# Fitting a minibinder to a Massilia DUF2147 protein

Our starting point was an 86-residue minibinder that laid three strands of its sheet against a DUF2147 domain-containing protein from an unclassified Massilia. Every structure and binding effect I describe is a computed best guess, and none was measured.

The target: MKVLSSLLFLLISLMSHATVRAGEQIITLQGGVKIQAIEKAFVSKQHQIKGCAEKSQNCEIDGTVVVAPMGIPQTQLLRLAVQIGEKKYDLDTTGMFDPQIAENGFVKQFGGFCYDLNNCAFRGVFGEAGGLYAAQWVIRNGKTWRTVLTDDMDTAQFFRANLTPPQYD

The starting binder: MIFKINDKKFLEKLEEILSIAPDDIREDIREAYDEFKDDEDAEVDVELFKFEYKGKWIYDLLLIFEKTSDGEPISKVLYYLFEAKD

On the binder's second strand, D45 and E47 formed salt bridges with target R140, F49 rested on target P166, and F51 and Y53 met target F158. On the third, D60 and E66 paired with target R123 and K143, while L62 covered target V138 and T147. Binder I64, S75 and V77 gathered around target W145. On the fourth strand, Y79 hydrogen-bonded to target R123, and L81 leaned on target F158.

Each mutant was made from the best design so far, which I'll call the parent. Mutated positions always belong to the binder.

## Around the target's arginines

The first mutant combined D to T at position 60 with Y to W at position 79. Both old residues had engaged target R123, and D60 also touched target P166 and Y168. Predicted binding trailed the parent's by a wide margin. No reliable pose emerged, perhaps because the arginine lost two polar partners at once.

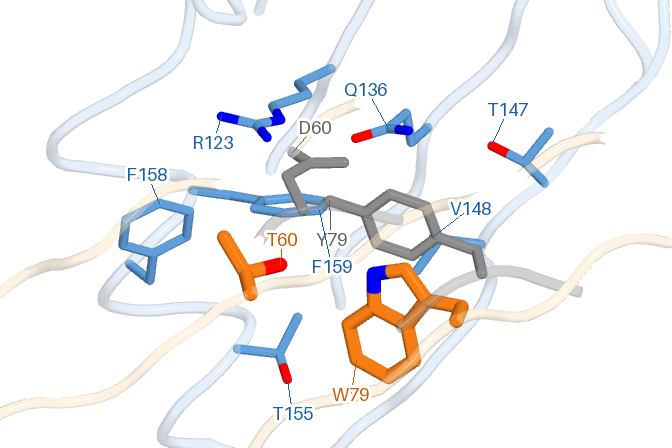
Y to W at position 79 and D to T at position 60, with old side chains gray, new ones orange, and target residues including R123, V148 and F159 blue. Here and below, any dashes link polar atoms that lie close in one sampled model; the text counts only contacts that most of the models share.

Next came D to E at position 45, a partner of target R140, and L to I at position 81, beside target F158. Modelled affinity decreased. E45 kept the salt bridge and I81 added target F159, but binder D60, L62 and E66 each lost some packing. Even conservative swaps may have changed how the sheet settled.

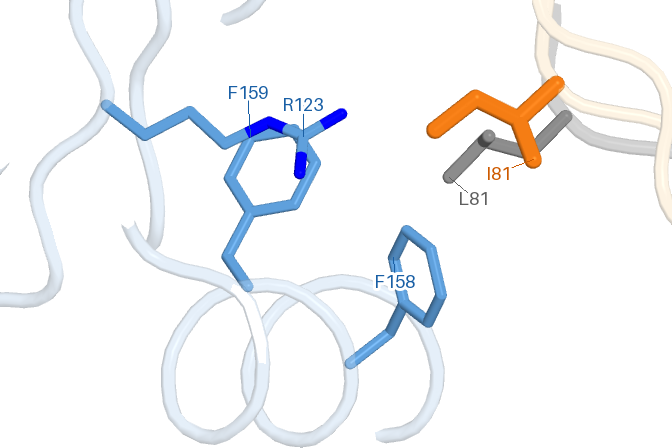
L to I at position 81, with target R123, F158 and F159.

M to R at position 1, which grazed target R140 and D169, accompanied Y to Q at position 79, whose ring lay on target Q136, T147 and V148. Swapped into the parent, they impaired computed binding. Q79 hydrogen-bonded to target Q136, T147 and Y168 but no longer to R123. New hydrogen bonds may not repay the loss of a well-packed ring.

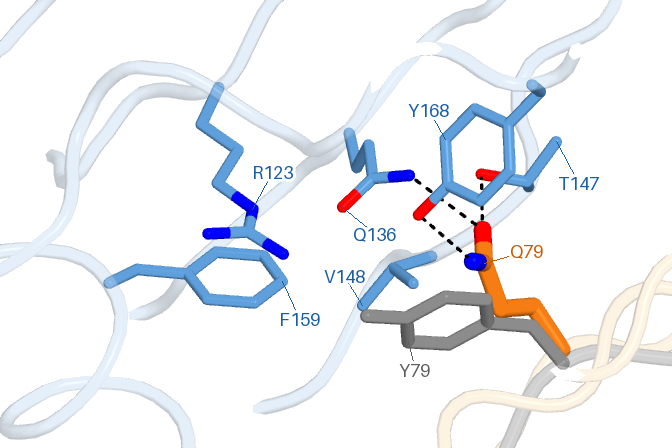
Y to Q at position 79, with target R123, Q136, T147 and Y168.

What about D to Q at position 60, facing target R123, with V to A at position 77, on target W145 and T147? Predicted binding worsened sharply. The binder could not be placed with confidence, plausibly because it had given up both a charge pair and some hydrophobic surface.

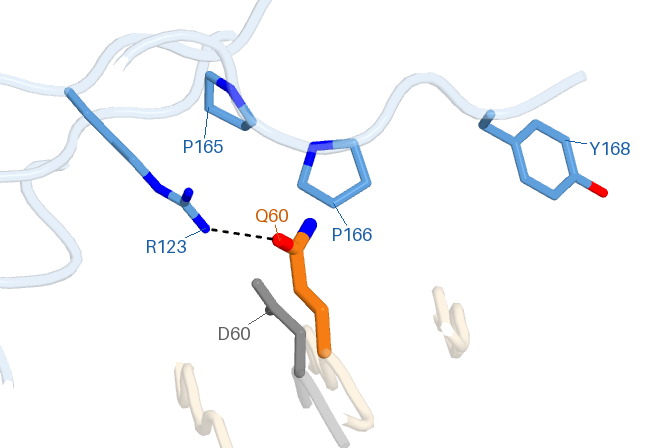
D to Q at position 60, with target R123, P166 and Y168.

Then came I to L at position 2, which brushed target N141, and V to G at position 46, which had no lasting contact. The modelled hold was firmer, and this mutant became the parent. L2 only skimmed target N141, as G46 did R140, while binder D60 lost its contacts with target Y168 and binder E47 its hydrogen bond to target D169. The contacts did not explain the gain.

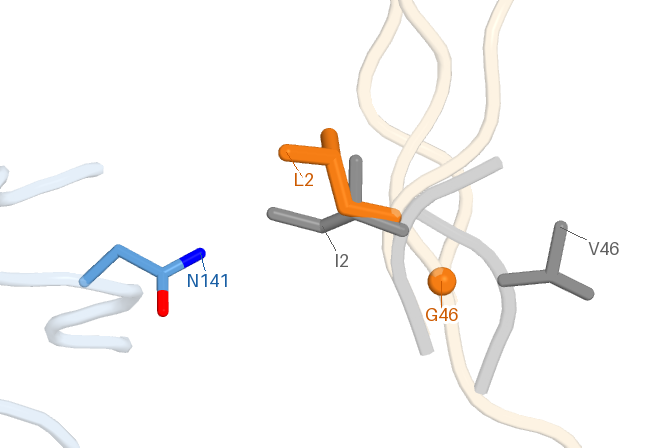
I to L at position 2 and V to G at position 46, with target N141.

## The aromatic patch

Y to F at position 53, on target F158, was paired with Y to W at position 79, the hydrogen-bond partner of target R123. If I had to sum up the prediction, it was much worse. F53 added target A161, and W79 lay on target V148, T155 and F159, but the R123 hydrogen bond vanished and binder D60 came off target P166. Either missing hydroxyl could have mattered.

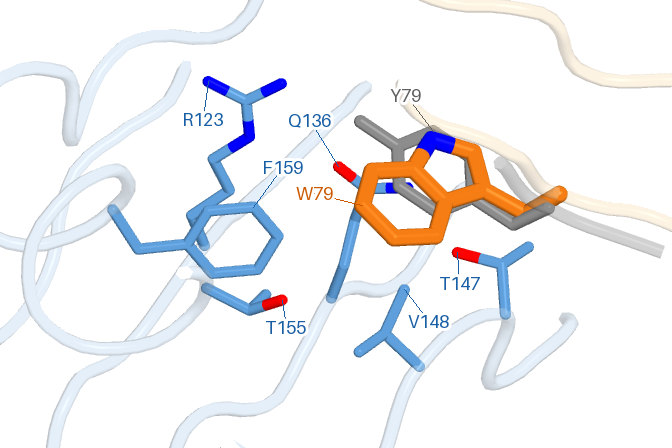
Y to W at position 79, with target R123, V148, T155 and F159.

Y to W at position 79 returned alongside F to E at position 49, whose ring in this parent covered target P166, Q167 and Y168. Computed binding fell far short of the parent's. W79 touched target Q136, V148 and F159. E49 kept only its packing on target Y168 and sat near target D169, so like charges probably compounded the loss of the ring.

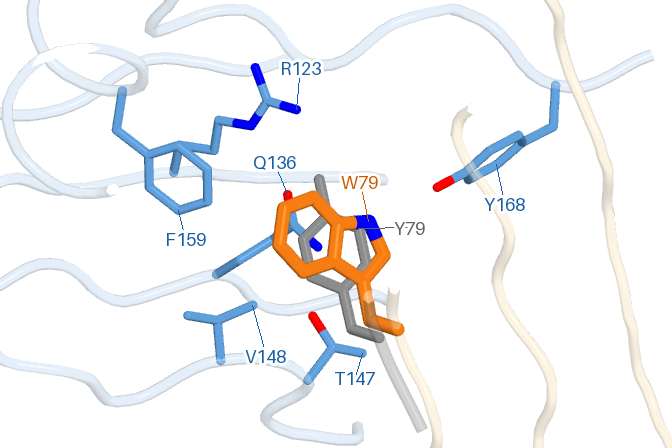
Y to W at position 79, with target Q136, V148, F159 and Y168.

Another mutant carried E to P at position 47, which met target R140 and Y168, and Y to I at position 53, on target F158. Expected affinity dropped steeply. Neither new residue held a steady contact, and the binder shifted. Proline removes the charge and suits strands poorly, which likely contributed.

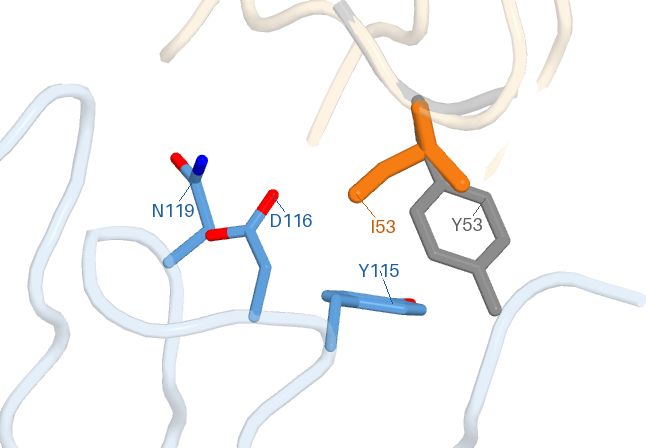
Y to I at position 53, with the old binder overlaid on the new pose and target Y115, D116 and N119.

L to K at position 48, in faint contact with target Y168, came with Y to L at position 53, again on target F158. Together they badly weakened predicted binding. With no trustworthy pose, I could only suspect that leucine was a poor substitute for the ring.

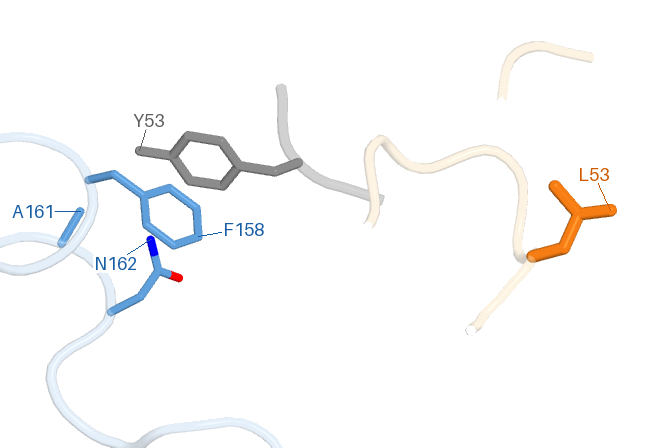
Y to L at position 53, overlaid on the parent's pose, with target F158, A161 and N162.

F to Y at position 49 and Y to F at position 53 added a hydroxyl near target P166 and removed one near target F158. Modelled binding worsened greatly. Both rings kept their neighbours and F53 added target A161, although binder Y79 lost its bond to target R123. That hardly explained so large a drop.

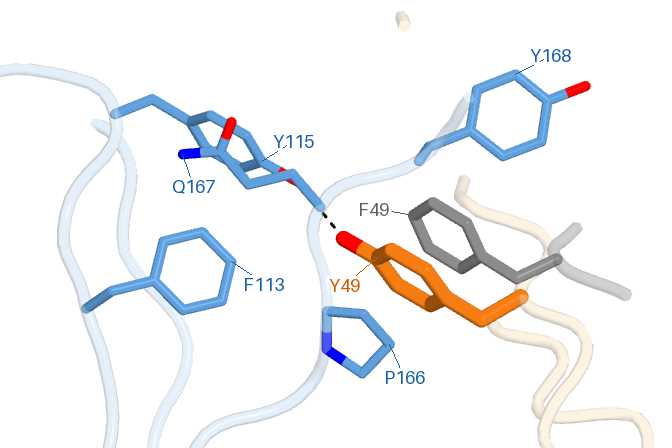
F to Y at position 49, with target P166, Q167 and Y168.

## The rim and the middle of the sheet

L to Y at position 2, at the edge of target N141, joined S to L at position 75, against target W145. The predicted hold was far looser. No convincing complex formed, possibly because one of the larger side chains lacked room.

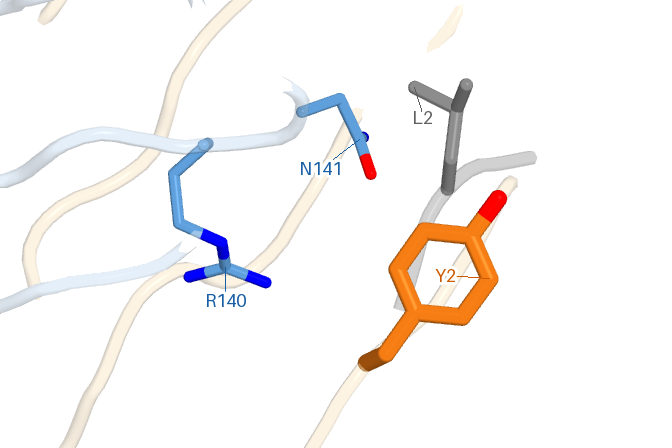
L to Y at position 2, overlaid on the parent's pose, with target R140 and N141.

M to Y at position 1, which grazed target R140, accompanied L to N at position 62, on target V138 and T147. In short, the prediction was far worse. Y1 barely reached target Y168, N62 only brushed target Q136 and T147, and binder D60, V77 and Y79 each lost a contact. A polar amide probably could not replace leucine's central packing.

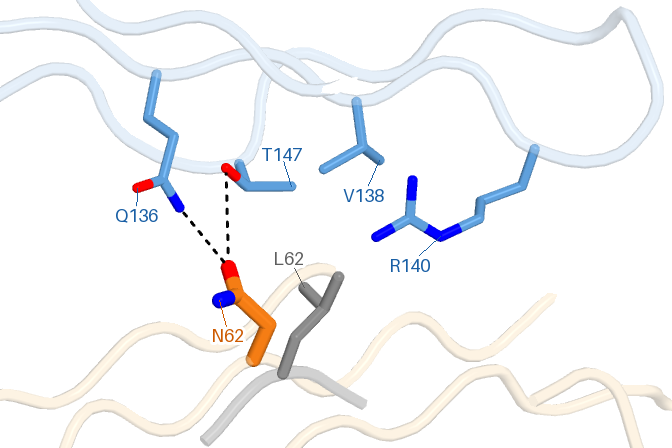
L to N at position 62, with target Q136, V138, R140 and T147.

## Between the target's helix and tail

F to L at position 51, on target F158, was combined with Y to R at position 79, next to target R123. Computed binding lagged far behind the parent's. The pose was uncertain, but repulsion between the two arginines was a reasonable suspect.

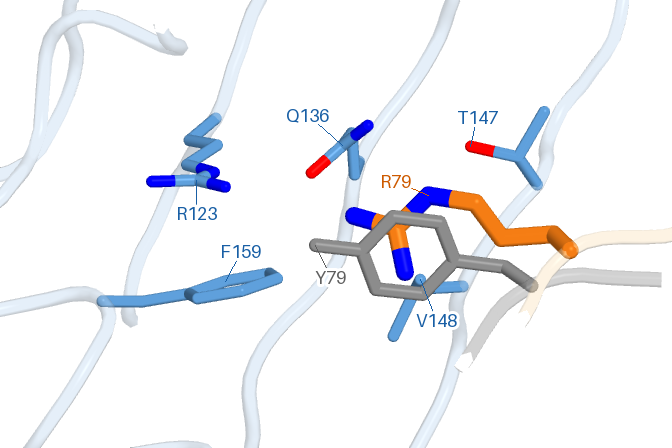
Y to R at position 79, with target R123, Q136, T147 and V148.

D to E at position 45, opposite target R140, then met F to Y at position 49, over target P166 to Y168. Predicted affinity fell a long way, leaving no dependable pose to explain why. Each mutation had appeared in an earlier losing pair, but neither was tested alone.

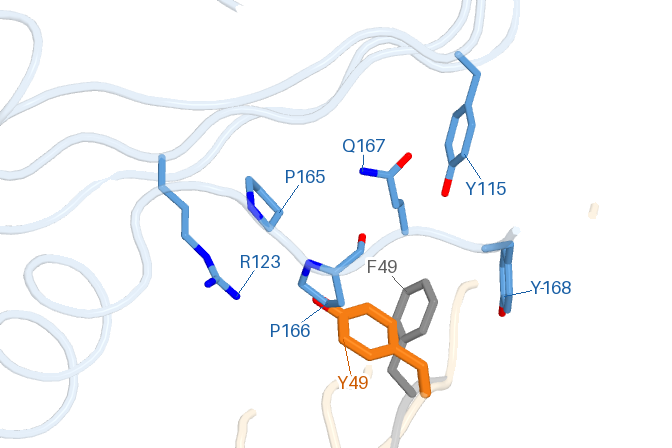
F to Y at position 49, overlaid on the parent's pose, with target P166, Q167 and Y168.

F to V at position 51, on target F158, came with Y to W at position 79, which touched target R123, Q136, T147 and V148. The pair boosted modelled binding and was carried forward into a new parent. V51 packed against target P166, and W79 against target V148, T155 and F159. Tryptophan had made those same contacts in a losing mutant, so context evidently mattered. Perhaps the smaller valine made room for it.

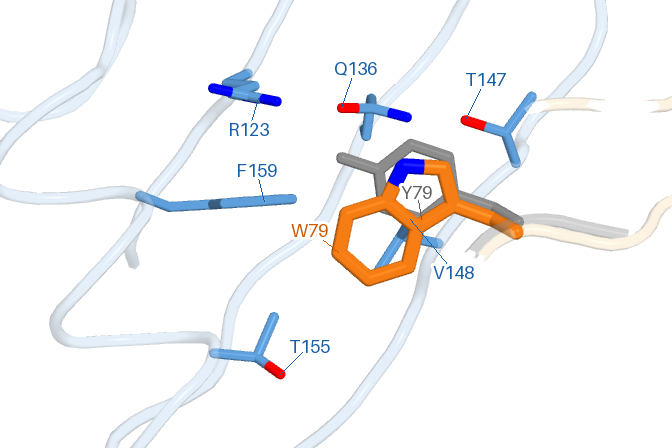
Y to W at position 79, with target R123, V148, T155 and F159.

R to L at position 30, a helix site without steady target contact, was paired with F to N at position 49, on target P166, Q167 and Y168. Predicted binding worsened severely. No pose was reliable, and losing the aromatic surface seemed the likelier cause, though I could not exclude an effect on the binder's fold.

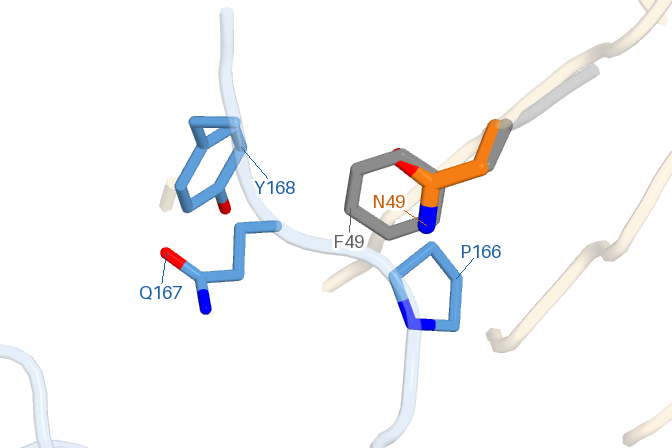
F to N at position 49, overlaid on the parent's pose, with target P166, Q167 and Y168.

## The interface as a whole

The best design carried I to L at position 2, V to G at position 46, F to V at position 51 and Y to W at position 79. It was predicted to bind far better than the start.

Its sequence: MLFKINDKKFLEKLEEILSIAPDDIREDIREAYDEFKDDEDAEVDGELFKVEYKGKWIYDLLLIFEKTSDGEPISKVLWYLFEAKD

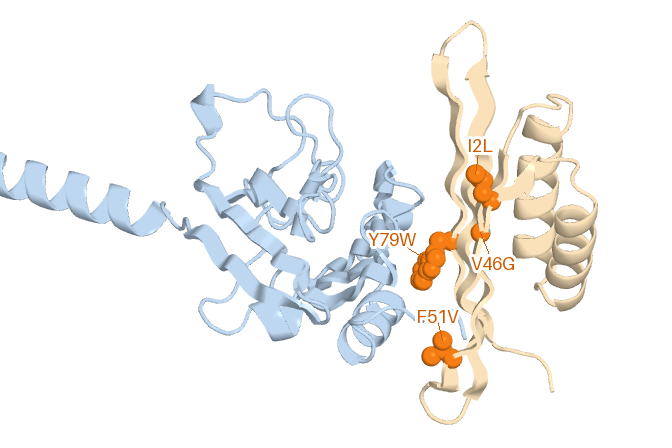
The final complex, with the target pale blue, the binder pale orange and the side chains that differ from the start as orange spheres.

So what did this target want? Mutations always came in pairs, so lessons about single positions are inferences. The predictions favored acidic binder residues opposite the target's positive charges: D45 and E47 for R140, D60 for R123, and E66 for K143. Between them, binder L62, I64 and V77, with a small S75, covered the target patch formed by V138, W145 and T147.

They also favored binder F49 on the target's P166 to Y168 loop, and binder Y53 and L81 against target F158. Tryptophan at position 79 came out ahead only alongside valine at 51. The changes to avoid, on these predictions, were removing the acid at 47 or 60, making 62 polar, putting like charges near target R123 or D169, and replacing the rings at 49 or 53, even with close relatives.